Engineer: The target is a DUF4377 domain-containing protein from Algoriphagus, possibly a single domain of it: MKSLFILFIALLFFTSCADDPEPDGVLIRVENNSEVDFKDVIVNSGSGDVAFGTIRDGKKSNYMAFESAYRYGFVSLLADEKELRIQPRDYVGETPLEIGFYTYKLGVITSNTGSPNLTLELVIDN

The starting nanobody is: QVQLVESGGGLVQPGGSLRLSCAASGFTFDEYVMNWVRQPPGKGLEWVSDISGSGSGTTYADSVEGRFTIIRDNDKKMVYLQMTSLKTEDTAVYYCARGPQYYYDYNNDPVFDYEGQGTQVTVSS

Predicted complex (target, then binder):
């Protein structure tokens, strides 16, 4: 009776620790850190297109699974009816992201010529 | 703090050569594209050249292609511009600038920042 009780308590303790969500891959969400809605958001971080749809100003998407990803990627979206893009040069010298939760934090800035340009910051969420 | 310090400018005759240097500090140097940009007298900024974070990819403005070479040393956190066959229209203040490892829409100019005072290049007889 004592050994069965101890094992039950240890299993509950272990299952309580094991119930903490673990990432089962590279999970990326998109944050709209701008004053405009983003529509038709697509991200490709080297392993294919992932659609995020519409992300309203100041909001975050759900996490989406990527087969693999880097700290930046291709991004395509509509902001105020303008198509904006980030196009990677290449990934030479980049290390793929480890399994975990990440945010592609997108902003909009004015370029040197006055055009709107996307910015991307990687945030590690845990 | 991000710091970019340019040096190596000077007075040179047409057809001459010059090598510019840029010392970088305050950021993970090999994660950024490095650029040279210039400001001719009385004109706006003009992009000259860039080099990828690894150093594997370089691009040049049409006006300098074949005459200028961009080089980086990631161990020393340095970027260089080797200029040859210099022309009077190359007279400008030259700045180094960092940018991300990506392009914004092919129809947009690159976004980059610069922090240094620049280095003067004067090409004159």
């Amino acid at each position: 009776m004592k050994s069965l009780f101890i094992l039950f308590i240890a299993l509950l303790f272990f299952t309580s620790c094991a119930d903490d969500p673990e990432p089962d891959g590279v999970l990326i969400r998109v944050e709209n850190n701008s004053e405009v809605d983003f529509k038709d958001v697509i991200v490709n971080s080297g392993s294919g297109d992932v659609a995020f749809g519409t992300i309203r100003d100041g909001k975050k998407s759900n996490y989406m699974a990527f087969e693999s990803a880097y700290r930046y990627g291709f991004v395509s979206l509509l902001a105020d009816e303008k198509e904006l893009r980030i196009q990677p040069r290449d990934y030479v010298g980049e290390t793929p992201l480890e399994i975990g939760f990440y945010t592609y934090k997108l902003g909009v800035i004015t370029s040197n010529t006055g055009s709107p340009n996307l910015t991307l910051e990687l945030v590690i969420d845990n | 703090q991000v710091q970019l310090v340019e040096s190596g400018g000077g007075l040179v005759q047409p057809g001459g050569s010059l090598r510019l240097s840029c010392a970088a500090s305050g950021f993970t140097f090999d994660e950024y594209v490095m650029n040279w940009v210039r400001q001719p007298p009385g004109k706006g900024l003009e992009w000259v050249s860039d080099i990828s974070g690894s150093g594997s990819g370089t691009t040049y403005a049409d006006s300098v292609e074949g005459r200028f070479t961009i080089i980086r040393d990631n161990d020393k956190k340095m970027v260089y511009l080797q200029m040859t066959s210099l022309k009077t229209e190359d007279t400008a203040v030259y700045y180094c600038a960092r940018g991300p490892q990506y392009y914004y829409d092919y129809n947009n100019d690159p976004v980059f920042d610069y922090e240094g005072q620049g280095t003067q290049v004067t090409v004159s007889s």

How does it sit on the target?

Analyst: It has no reliable placement. All structures here are computed, and each effect on binding reflects a prediction model's judgment of the interface rather than a measurement. Numbering is sequential along each chain, without an antibody scheme.

Engineer: What does D105V do, in the binder's CDR3 loop?

Analyst: Predicted binding is stronger, and the replacement is kept. A defined pose appears, with Val105 lying against target Arg85 and their backbones hydrogen bonded. Valine favors extended backbones, which may help the loop pair with this target strand.

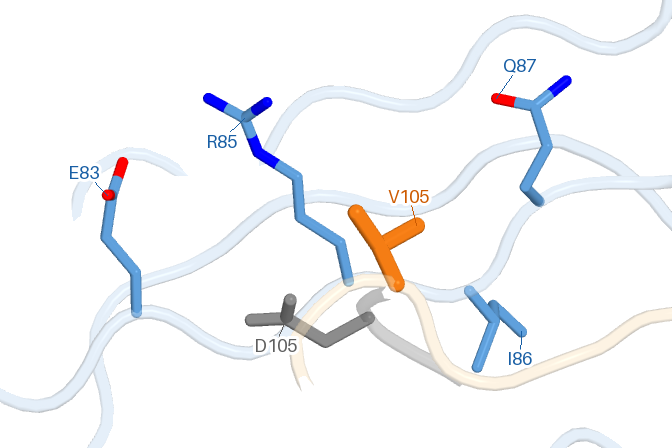
D105V, with the old side chain gray, the new one orange, and target Glu83, Arg85, Ile86 and Gln87 blue. The close-ups each come from a single predicted structure, whose polar contacts are dashed; the discussion ignores those that don't recur across predictions.

Engineer: And Y102I+V105S+D109K?

Analyst: The modelled interaction gets much weaker, so D105V remains the best design so far. There, Tyr102 rests against target Ile86 and Leu120 and bonds to the Leu120 backbone, while Asp109 hydrogen bonds to target Ser111, Thr113 and Asn117. The variant cannot be placed reliably, and no single replacement can be blamed.

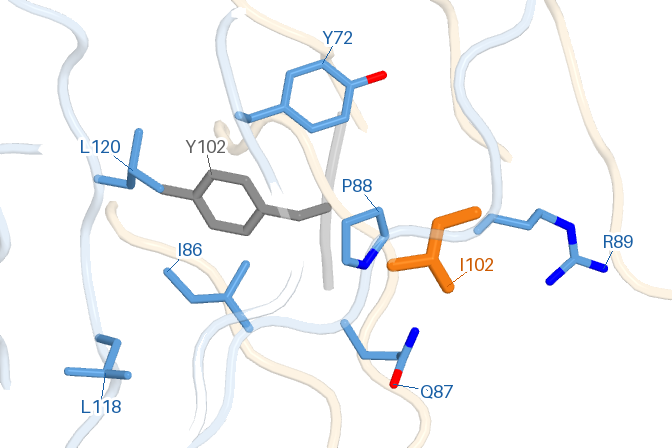
Y102I, with target Ile86, Leu118 and Leu120.

Engineer: What about Y103L+V105L?

Analyst: It is computed to be strongly unfavorable and is dropped. Tyr103 pairs backbones with target Gln87, as Val105 does with Arg85. Leucines could keep those bonds, yet the pose becomes uncertain, suggesting that side chains matter too.

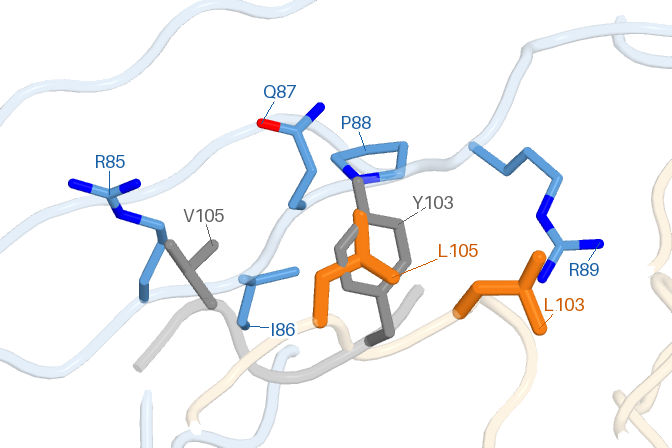
Y103L+V105L, along target Arg85 to Arg89.

Engineer: How does Q101Y fare?

Analyst: Predicted binding is far weaker, so glutamine stays. Gln101 leans on target Tyr72 and pairs backbones with Arg89. Tyrosine leaves no dependable pose, perhaps because its rigid ring fits poorly there.

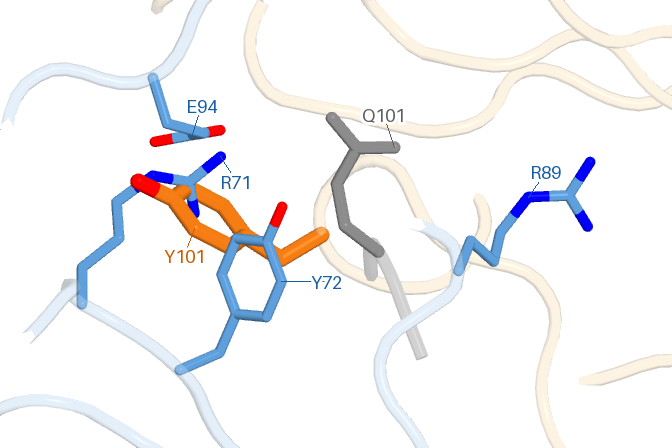
Q101Y laid onto the earlier pose, with target Arg71, Tyr72, Arg89 and Glu94.

Engineer: And N107S?

Analyst: That is expected to reduce affinity and is dropped. Asn107 hydrogen bonds to target Asn117. Serine may be too short to do so, and the binder's placement becomes unclear.

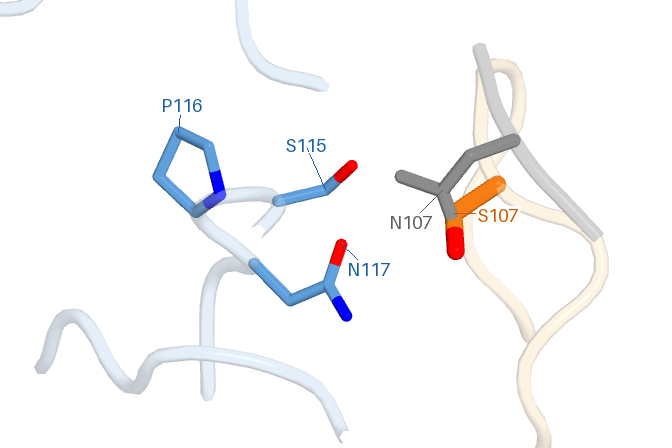
N107S, with target Ser115, Pro116 and Asn117.

Engineer: What comes of E31D+Y104W, in CDR1 and CDR3?

Analyst: The modelled interaction gets stronger, and both carry forward. Asp31 keeps the salt bridge to target Arg71, though it sits near the target's similarly charged Glu94. Trp104 trades target Ile86 for Ile109, stays against Asn117 and adds a hydrogen bond to the Leu118 backbone. That bond may help, but the replacements are not tested separately.

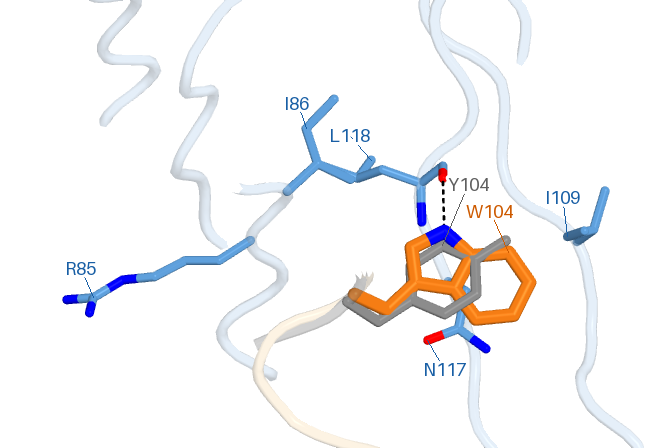
Y104W, with target Ile86, Ile109, Asn117 and Leu118.

Engineer: And Y32L+Y102F?

Analyst: Predicted binding is much weaker, and neither is kept. Tyr32 only grazes target Arg71, whereas Tyr102 bonds to the target's Leu120 backbone. Phenylalanine lacks the hydroxyl for that bond, a plausible but unisolated reason why no clear pose emerges.

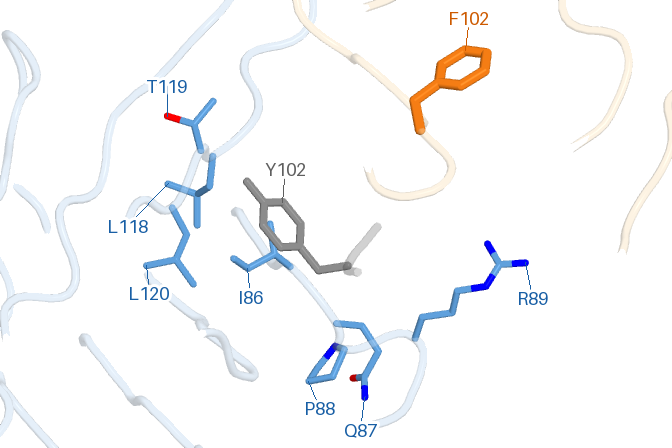
Y102F laid onto the earlier pose, with target Ile86, Thr119 and Leu120.

Engineer: What about Y102F+Y103F+W104F?

Analyst: This step is computed to be highly unfavorable and is discarded. The rings remain aromatic but lose their hydrogen bond donors, including those reaching the backbones of target Leu120 and Leu118. The pose is unresolved, so aromatic character alone seems insufficient.

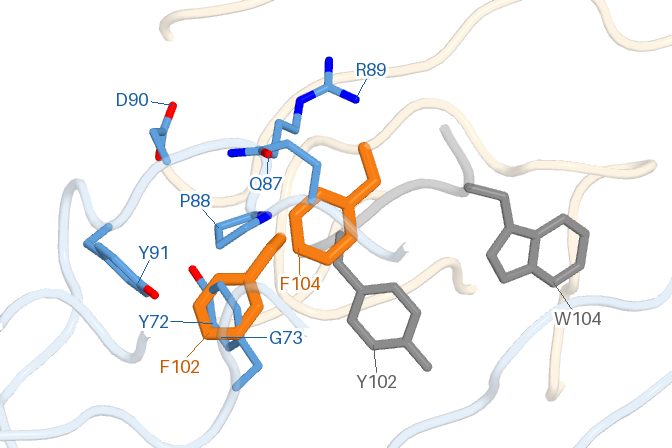
Y102F+W104F laid onto the earlier pose, with target Tyr72 and Gln87 to Tyr91.

Engineer: How about S54H+Y103E, in CDR2 and CDR3?

Analyst: The pair is expected to enhance affinity and gives the best design so far. His54 keeps serine's contact with target Val92 and adds packing and a hydrogen bond at the Gly93 backbone. Glu103 retains backbone pairing with target Gln87 and gains another bond to it, while giving up packing against Arg89. Binder Gln101 also gains a bond to target Tyr72. Either replacement could be responsible.

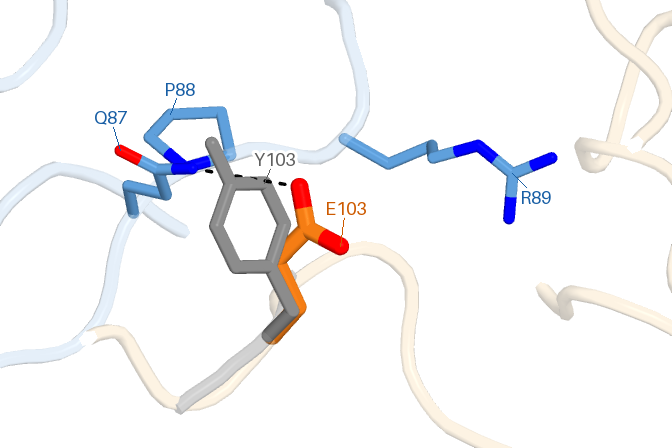
Y103E, with target Gln87, Pro88 and Arg89.

Engineer: And D109S?

Analyst: The modelled interaction gets weaker, so aspartate stays. In the best design so far, Asp109 only brushes target Ser111, Asn112 and Thr113, and serine makes no lasting contact. Binder Asn107 also loses target Asn117, and binder His54 loses target Val92, so the cost may be indirect.

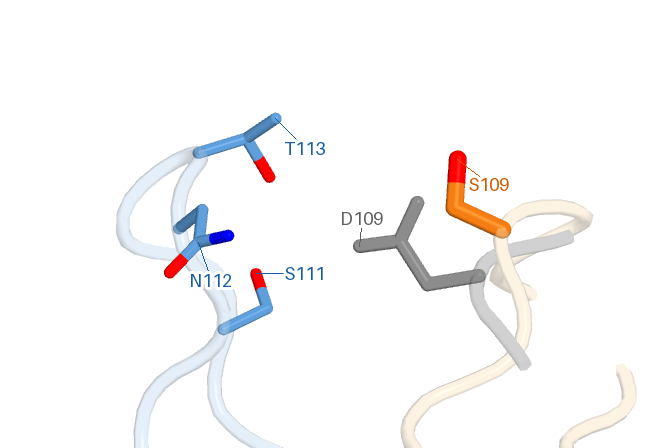
D109S, with target Ser111, Asn112 and Thr113.

Engineer: What does Y32F+S52T+E103L do?

Analyst: Predicted binding is far weaker, and the set is dropped. Binder position 32 stays off the target, and position 52 stays against target Arg89. Leu103 keeps backbone pairing with target Gln87 but loses glutamate's extra hydrogen bond. That may contribute, along with the lost bond from Gln101 to target Tyr72.

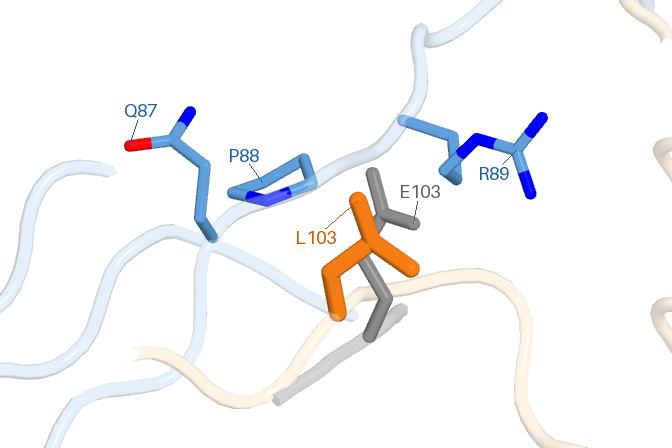
E103L, with target Gln87, Pro88 and Arg89.

Engineer: And S52T+G53A+W104Y?

Analyst: It is computed to be favorable, and all three carry forward. Thr52 touches target Arg89 as serine does, and position 53 still has no stable contact. The restored Tyr104 returns to target Ile86, giving up Ile109 and the Leu118 bond. The benefit may lie elsewhere: Glu103 gains a salt bridge to target Arg89, and Gln101 bonds to the target's Asp90 backbone.

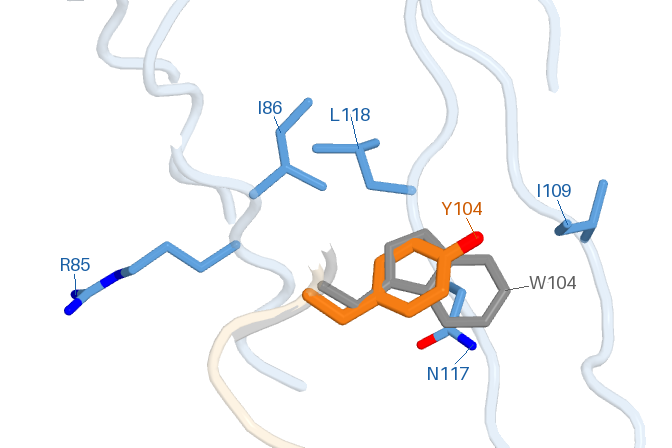
W104Y, with target Ile86, Ile109, Asn117 and Leu118.

Engineer: What about E103F+Y106K?

Analyst: That is expected to reduce affinity sharply and is not kept. Phenylalanine cannot make the Glu103 salt bridge, and lysine displaces Tyr106, which packs and hydrogen bonds with target Glu83 and Arg85. Either loss might explain the lack of a settled pose.

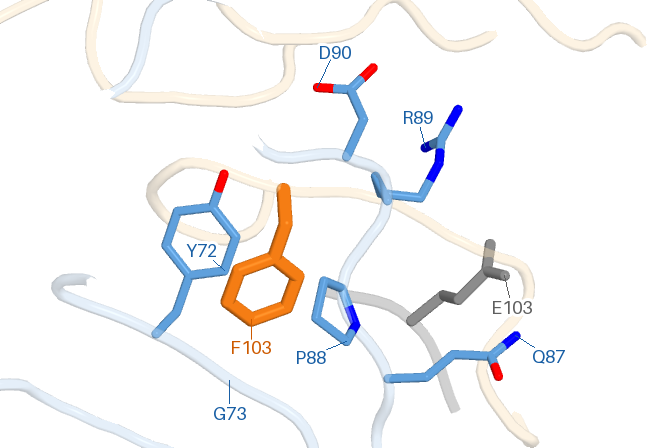
E103F laid onto the earlier pose, with target Tyr72, Gln87 and Arg89.

Engineer: And H54S+V105D, restoring two starting residues?

Analyst: The modelled interaction gets far weaker, so His54 and Val105 stay. Ser54 loses target Val92 and Gly93. Asp105 pairs backbones with target Gln87 instead of Arg85 and forms a salt bridge with Arg89. The loop appears to slip along the target strand, possibly drawn by that charge.

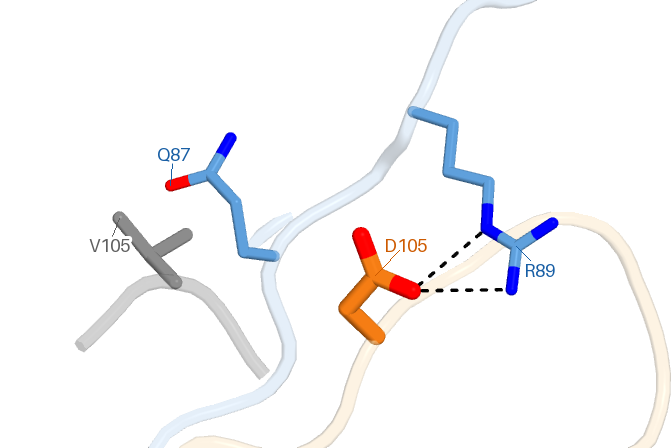
V105D, with the old binder laid onto the new pose beside target Gln87 and Arg89.

Engineer: How does E103W+V105M fare?

Analyst: It is computed to be very unfavorable and is discarded. Trp103 merely skims target Ile86, and Met105 has no consistent contact. Both backbone pairings disappear, suggesting that this bulkier combination cannot lie along the strand.

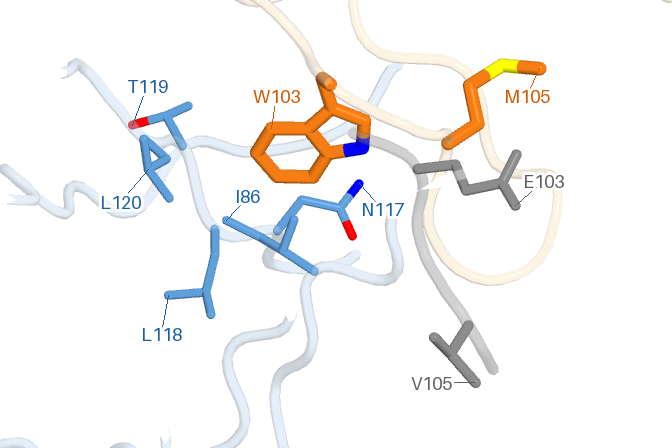
E103W+V105M, with the old binder laid onto the new pose beside target Ile86 and Asn117 to Leu120.

Engineer: And D50E+S56T, around CDR2?

Analyst: Predicted binding is weaker, and neither is kept. Glu50 preserves the salt bridge to target Arg89, while Thr56 preserves the bond to target Asp90 and the contact with Val92. His54 even gains a bond to target Glu94. The contacts do not explain this result.

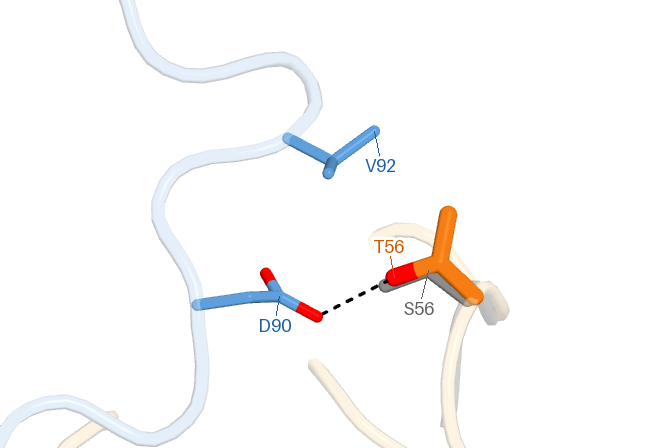
S56T, with target Asp90 and Val92.

Engineer: What about H54Q+D109T?

Analyst: The pair is expected to reduce affinity greatly and is dropped. In the best design so far, His54 lies against target Val92 and Gly93, and Asp109 bonds to target Ser111, Thr113 and Asn117. The variant has no trustworthy pose, so which replacement matters more is unclear.

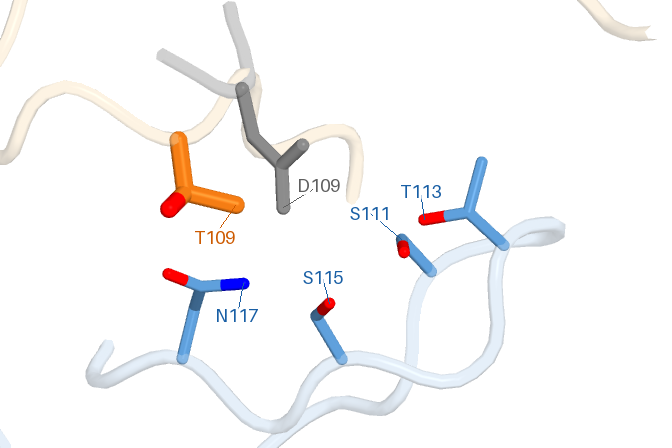
D109T, with target Ser111, Thr113, Ser115 and Asn117.

Engineer: And N107D?

Analyst: The modelled interaction gets much weaker, so asparagine stays. Asp107 keeps the bond to target Asn117 and adds one to Ser111, so local contacts do not explain the drop. Farther away, Glu103 loses its salt bridge to target Arg89, hinting that the new charge disturbs the loop.

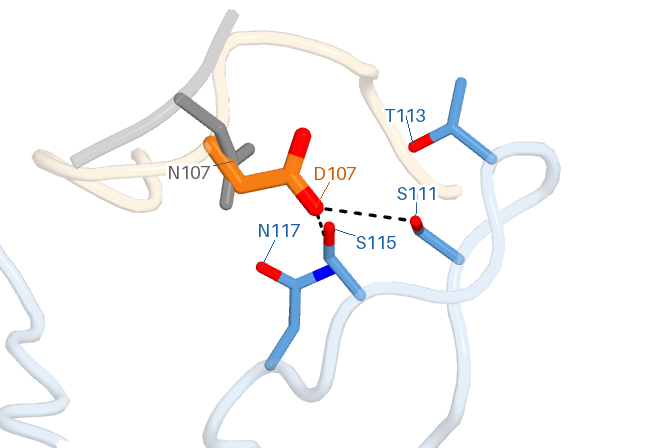
N107D, with target Ser111, Thr113, Ser115 and Asn117.

Engineer: Which design is best overall?

Analyst: The one carrying E31D+S52T+G53A+S54H+Y103E+D105V, with a confidently modelled interface and far stronger predicted binding than the start: QVQLVESGGGLVQPGGSLRLSCAASGFTFDDYVMNWVRQPPGKGLEWVSDITAHGSGTTYADSVEGRFTIIRDNDKKMVYLQMTSLKTEDTAVYYCARGPQYEYVYNNDPVFDYEGQGTQVTVSS

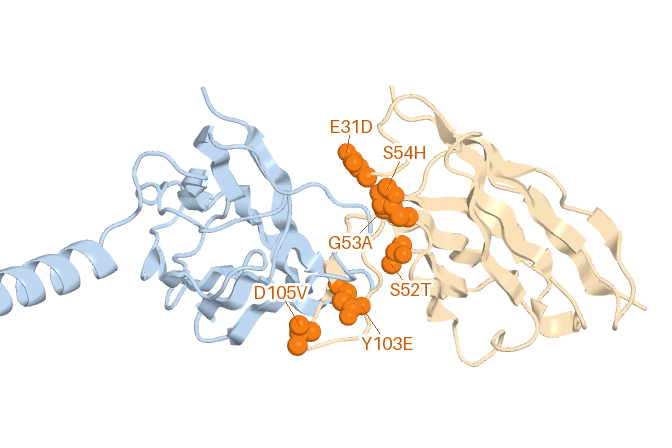
The final complex, with the target pale blue, the binder pale orange and side chains that differ from the start as orange spheres.

Engineer: What does this target want from a binder?

Analyst: The predictions favor a CDR3 running along target Arg85, Gln87 and Arg89, paired through the backbones of binder Val105, Glu103 and Gln101. Single replacements support valine over aspartate at 105, glutamine over tyrosine at 101, asparagine over serine or aspartate at 107, and aspartate over serine at 109.

With less certainty, because the evidence comes from combined steps, they favor tyrosines that both pack and hydrogen bond at binder positions 102 and 106, tyrosine or tryptophan at 104, and histidine at 54. Acidic side chains meet the target's arginines: binder Asp31 at Arg71, and binder Asp50 and Glu103 at Arg89.

They disfavor combinations that remove the Tyr102 hydroxyl, put leucine, phenylalanine or tryptophan at 103, or enlarge Val105. Added contacts alone do not ensure stronger predicted binding; the favored designs keep the loop aligned on the strand with its polar partners in reach.